Mutating a minibinder against a hymenopteran globin

The binder covers a mostly helical surface on a globin domain-containing protein from Hymenoptera, where aliphatic and aromatic side chains lie among polar and charged ones. It is a 73-residue minibinder that meets this surface with its first two helices.

Target sequence: MGSSVSLFWGSANDNVLDPATGLTGRQKKLVQNMWAVVRKEPIPNGVAIMLAYFKKYPEYQKVFTHFKDVPLEELSANKKFQAHCLNIVTALNNVIDSINDPALLEANLVAIGERHHRRGQTKEQFLHLKEVIAEVLRQKLGAKFTAETAEAWNKTIDAAYTGIFQPFST

Starting binder: MTEFQEFLEDLREFMRRAERATGRISGRLLRFALAMVQLFILMFGVDEGDPENARALQEFADEVEEAYERNNQ

Here is the predicted structure of the unmutated complex.
């Protein structure tokens, strides 16, 4: 009972902005709740993300020797592809969990202040991944993928990318 | 430099900035860096058997391990 009351009062800090990421506590909760949907069914959701990625950017499929000649409609049943997508979701879980780490957030704040300009195909491919994940989440969550949730997602991924790349504002 | 090599260099620079700013490399920061490398490999079809990619990965791993040991002894 006391723990439940404390949890609610702790949630009252939902409007406190974390200056390292630009995320409020509420936004961090929105991201965690949204991503929990993905991580509950990591293979189907990882497959959905990767199929959307290859559908929108077919050139990215061509770099995978095992998958480049497999039609998209056959990839979802391909066990090697399913394992690959599970590994992608696992890596994304670690990135998202690490963003909520105070030490990582502090490092990202320093990186923002010491930003360097680096342009390249890698940066663009990561931005395309961010967009595709957001599109898949919007389709899966429907009305629950609010503008506020989309903003929280974008801020989370931008925080992960900031120290490595100069993220585009769109 | 290849796109993978550039990515690893950017991530090394991020790790150095983090160490300089905070005085240490945390286990969570290390996990973040390794997760980003894994994500790159998985998303962009990096051939880990390619000797140049293997060398670049080893150099990255050696530098990160040295920084971790320096800051967590």

Every structure and outcome here comes from computation, not from laboratory measurement. Each candidate is made from the reference, meaning the best design so far, and is compared with it. All mutations are in the binder.

1. The first candidate is F7R/A21V/F32L/L39F. In helix 1, F7 rests on target F126, I164 and F165, and A21 on V110. In helix 2, F32 covers target V95, S98, L104, A160 and I164, while L39 meets A91, L92 and F126. Under these mutations, predicted affinity moves downward, and the starting design remains the reference. R7 only grazes target Y161 and F165, L32 loses A160, F39 trades F126 for L129, and V21 keeps V110. Placing a charge on an aromatic patch is a likely cost, though no mutation is isolated.

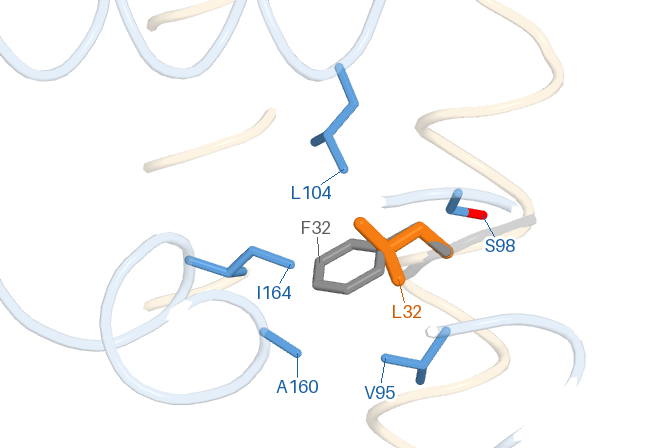
F32L with target V95, S98, L104, A160 and I164, showing the old side chain in gray, the new in orange and the target in blue. These views use one predicted model apiece and draw its polar contacts as dashes; the text goes by what most predictions agree on, which may be fewer bonds.

2. In F14Q/R20K/R28K/M43K, F14 starts against target L104, A107, N108, A111 and G163. R20 skims target E114, R28 forms a salt bridge with D101, and M43 sits among M50, Y53, I88 and L129. With these mutations in place, the modelled binder plausibly binds far worse, and it is set aside. No reliable complex emerges. The arginine-to-lysine changes preserve charge, so suspicion falls more on the polar groups introduced at two largely hydrophobic sites.

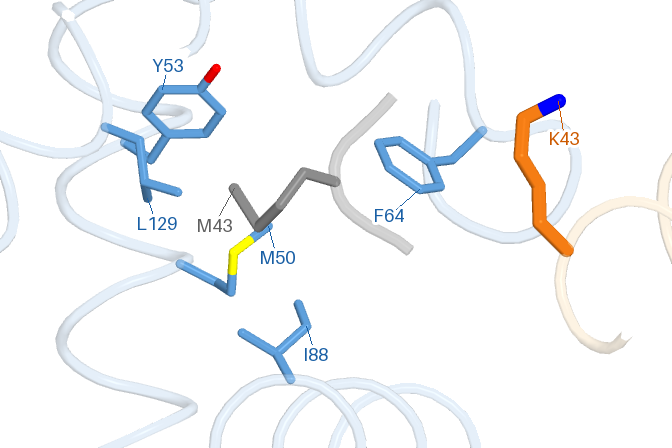
M43K laid onto the reference's pose, with target M50, Y53, F64, I88 and L129.

3. F40D replaces a helix 2 ring that lies on target T122 and F126. For this variant, the predicted strength of binding shrinks, so F40 stays. The aspartate hardly reaches T122, and helix 1 loses contacts too, including the hydrogen bond from binder E3 to target T122. A short, charged side chain is probably a poor cover for the target's aromatic ring.

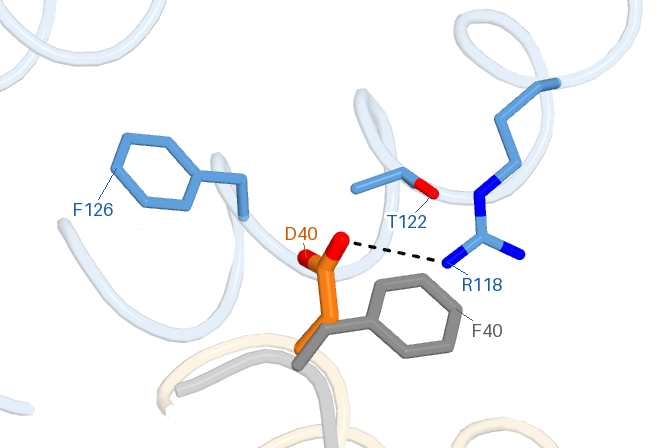
F40D with target R118, T122 and F126.

4. A35L enlarges a helix 2 residue whose methyl group touches target N94. The mutation is predicted to weaken binding greatly and is not kept. The binder can no longer be placed with confidence. Helix 2 probably runs too close to the target here to admit a leucine.

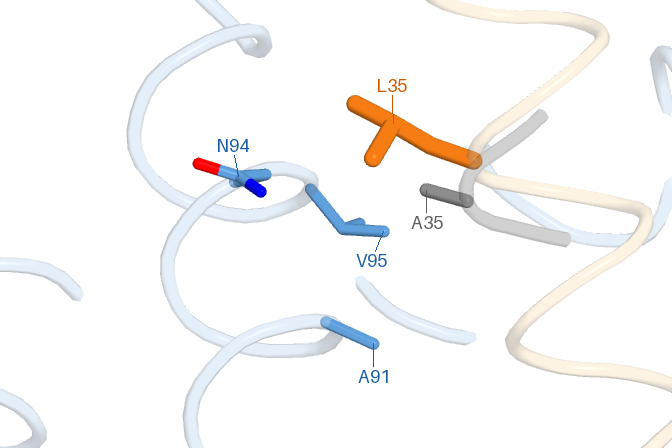
A35L with target A91, N94 and V95.

5. R31Q alters a helix 2 arginine that only brushes target N94 and S98. Under R31Q, computed affinity falls, and the arginine is retained. The glutamine makes no lasting contact. Such light contacts explain the loss poorly, but arginine's reach and charge may matter near the acidic target residue D97.

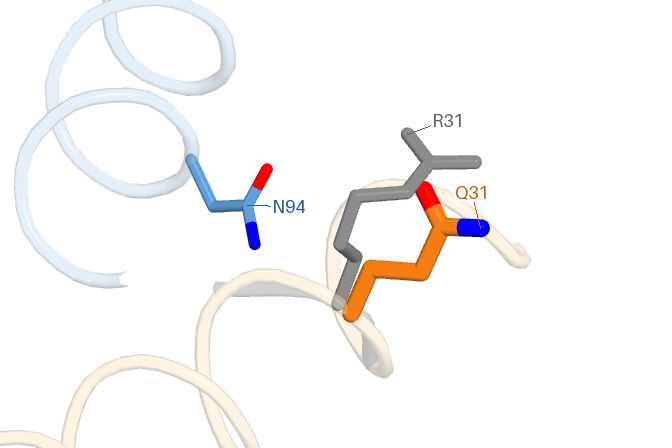
R31Q with target N94.

6. A21R lengthens the helix 1 residue beside target V110. With it in place, the binder is expected to bind about the same, and the reference is unchanged. R21 still leans on V110 and finds no new partner. The position seems open enough for the charged tip to stay in solvent.

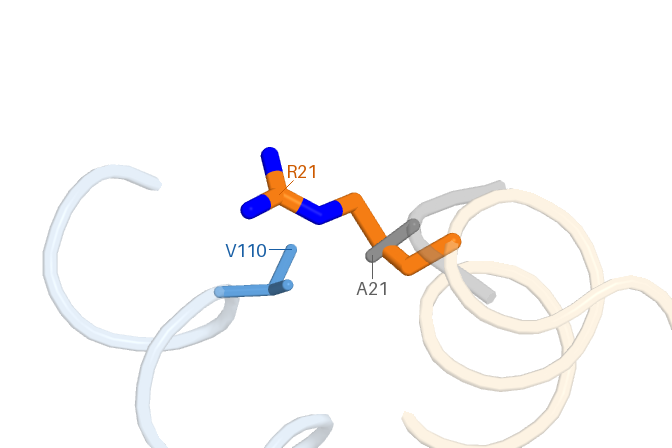
A21R with target V110.

7. E19L/A35G/Q38K/N71S spans the binder's helices. A35 touches target N94 and Q38 lies on A91, whereas E19 in helix 1 and N71 in helix 3 have no stable partner. For this variant, the modelled strength of binding persists at about the same level, and it is not adopted. G35 lightly skirts target A91, N94 and V95, K38 keeps A91, and binder L39 gains target L129. L19 and S71 stay out of contact. Glycine appears to fit at position 35, although opposing effects could cancel within the set.

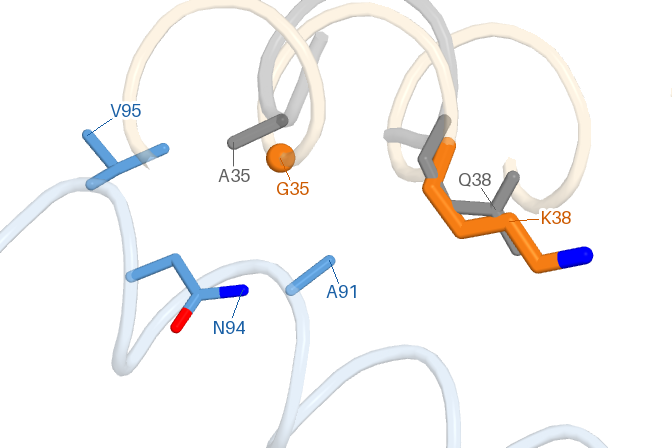
A35G/Q38K with target A91, N94 and V95.

8. A35I puts a β-branched side chain in place of the alanine facing target N94. It is predicted to weaken binding sharply, so alanine remains. As with leucine, no trustworthy arrangement is found. The two results suggest that space is the constraint, whichever way the side chain branches.

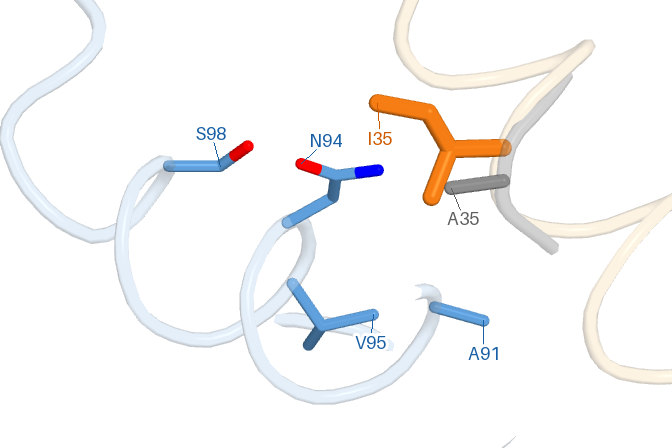
A35I with target A91, N94, V95 and S98.

9. M43Y changes the helix 2 methionine lodged among target M50, Y53, I88 and L129. Under M43Y, predicted affinity drops steeply, and the candidate is discarded. The model cannot settle on a complex. Methionine can bend to fit a pocket, whereas tyrosine probably brings too much rigid bulk, along with a hydroxyl that needs a partner.

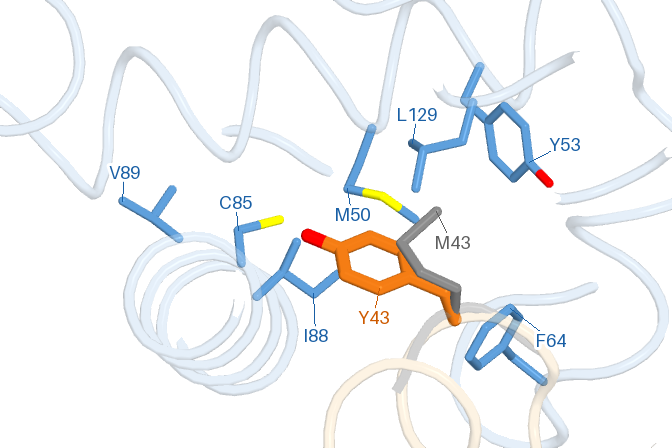
M43Y laid onto the reference's pose, with target M50, Y53, F64, I88 and L129.

10. F14L trims the helix 1 ring that spreads over target L104, A107, N108, A111 and G163. With leucine in place, the modelled binder plausibly binds better, and it becomes the reference. L14 keeps only L104 and G163. Elsewhere, binder L39 gains target L129 while binder M36 loses target Y161. The contacts alone do not explain the gain; a smaller hydrophobic group may let the helices seat more comfortably.

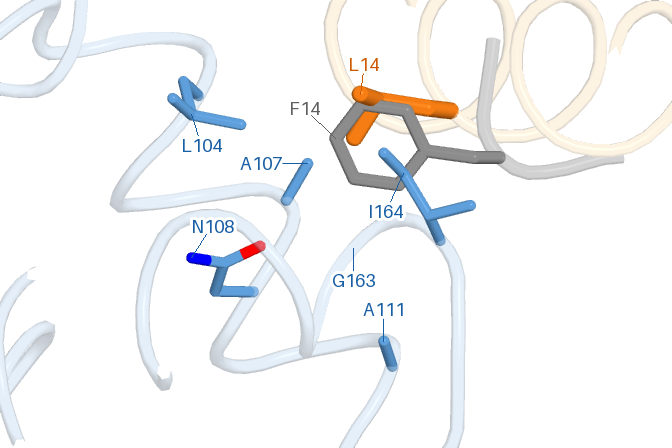
F14L with target L104, A107, N108, A111, G163 and I164.

11. In F7W/A18V/S26N/A35I, F7 begins on target F126, I164 and F165, and A18 of helix 1 on A103. The loop residue S26 hydrogen-bonds to target D101, and A35 now touches both N94 and V95. For this variant, the computed strength of binding shrinks greatly, and the F14L design stands. No dependable structure results. A35I has already had this effect alone, so little can be inferred about its companions.

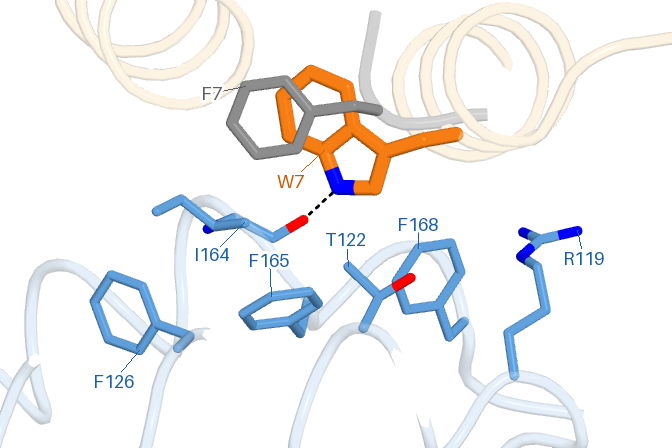
F7W with target T122, F126, I164, F165 and F168.

12. A18L/R31Y/F40Y/F44S changes A18, on target A103, and R31, at the fringe of N94 and S98. It also alters F40 and F44 of helix 2, which share target T122 and F126, with F44 reaching Q125 as well. The set is predicted to weaken binding severely and is dropped. Its placement on the target is uncertain. Lost hydrophobic cover over F126, crowding at A103 and removal of the arginine are all possible causes.

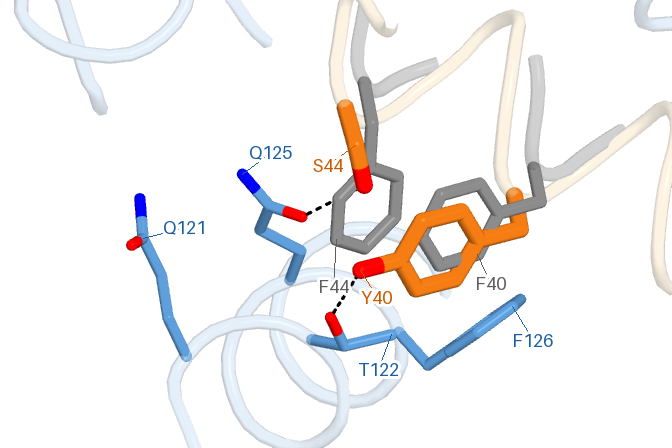
F40Y/F44S with target Q121, T122, Q125 and F126.

13. R28S/A35G/M43L/F44M lies wholly in helix 2. In the reference, R28 lies against target S98 and D101, A35 against N94 and V95, M43 against M50, Y53, I88 and L129, and F44 against T122, Q125 and F126. Under these mutations, predicted affinity moves upward, and all are carried into a new reference. S28 keeps D101, G35 grazes A91, N94 and V95, L43 exchanges M50 for F126, and M44 holds the ring's former partners. Binder R31 now rests on target N94, and binder M36 regains target Y161. Smaller side chains may let the helix settle closer, but the credit belongs to the set.

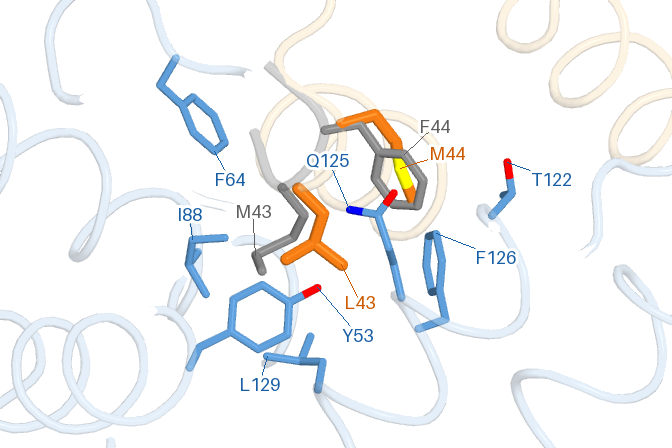
M43L/F44M with target Y53, I88, T122, Q125, F126 and L129.

14. A18K/S28H/Q38F/L43W enlarges A18, S28 and Q38, which touch target A103, D101 and A91 respectively, and L43, which sits among target Y53, I88, F126 and L129. With these in place, the binder is expected to bind much worse, and the reference holds. No convincing complex forms. Tryptophan probably overfills the pocket, in line with M43Y, though the other mutations may contribute.

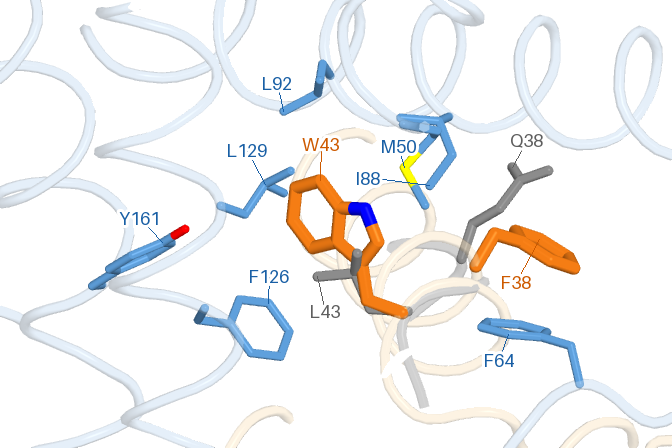
Q38F/L43W laid onto the reference's pose, with target M50, F64, I88, L92, F126, L129 and Y161.

15. E19L removes a charge from a helix 1 position with no persistent target contact. For this variant, the predicted strength of binding grows, and it becomes the reference. L19 is also out of contact, but nearby binder T22 gains target E106, while binder L43 loses target I88. The effect is presumably indirect, perhaps through helix stability or packing within the binder. It may also depend on context, since candidate 7 carries the same mutation without a net gain.

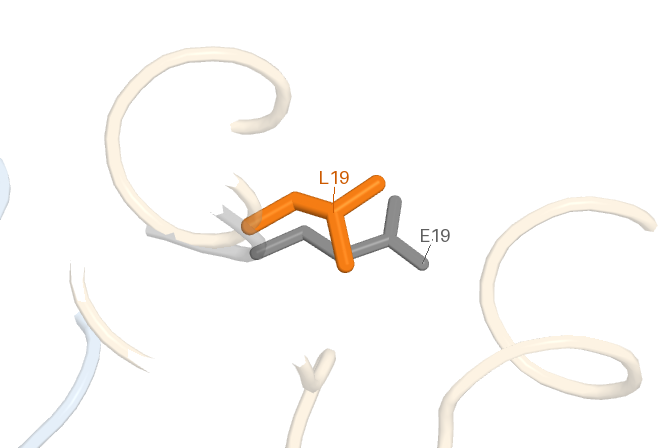
E19L, with no target residue close enough to be drawn.

16. In R17P/Q38H/L39K/M44A, R17 of helix 1 initially lies along target A107, V110 and A111. Q38 touches target A91, L39 nestles among A91, L92, F126 and L129, and M44 covers T122, Q125 and F126. The set is predicted to weaken binding drastically and is not kept. The model offers no secure placement. Proline may disrupt helix 1, lysine would bury a charge, and alanine would remove hydrophobic cover, but these effects cannot be separated.

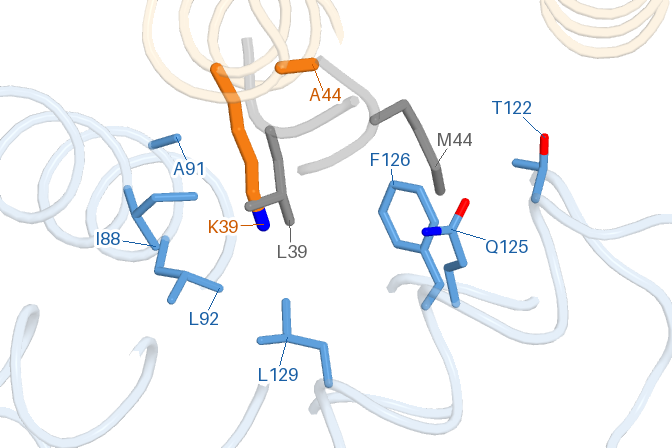
L39K/M44A laid onto the reference's pose, with target I88, A91, L92, T122, Q125, F126 and L129.

The best design overall is candidate 15, which carries F14L/E19L/R28S/A35G/M43L/F44M. Its interface is modelled with confidence, and it is predicted to bind far better than the starting design.

Final binder: MTEFQEFLEDLRELMRRALRATGRISGSLLRFALGMVQLFILLMGVDEGDPENARALQEFADEVEEAYERNNQ

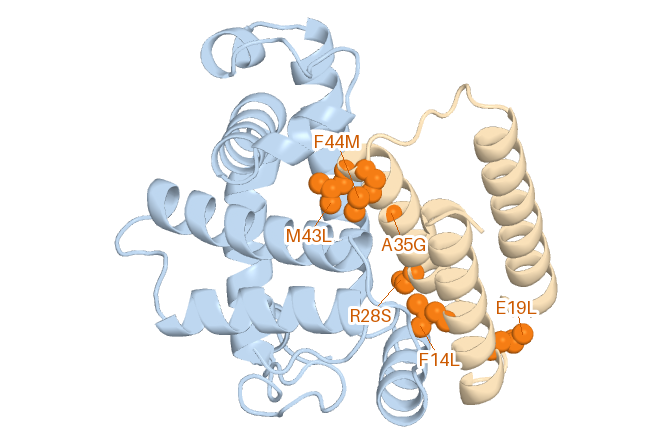
The final complex, with the target in pale blue, the binder in pale orange and the side chains that differ from the start as orange spheres.

For this target, the predictions favor a closely fitted hydrophobic face. Binder F7, M36, L39, F40, L43 and M44 gather around target F126, L11 meets I164, and L14 and F32 cover L104. Binder L42 lies on target H84, N87 and I88, with a backbone hydrogen bond to H84. Size matters as well as hydrophobicity: the models prefer leucine to phenylalanine at binder position 14, leucine or methionine at 43, and glycine or alanine at 35.

At the rim, the predictions favor keeping binder R31, which in the final model hydrogen-bonds to target N94 and forms a salt bridge with D97. That model also pairs binder E3 with target T122, binder E6 with target R118, and binder S26 with target D101, though these links are not tested singly. Binder position 21 accepts a long polar side chain, and leucine at 19 helps in the final background without touching the target. The predictions disfavor bulk at 35, large rings at 43 and aspartate at 40 and, less directly, other charges within the hydrophobic face.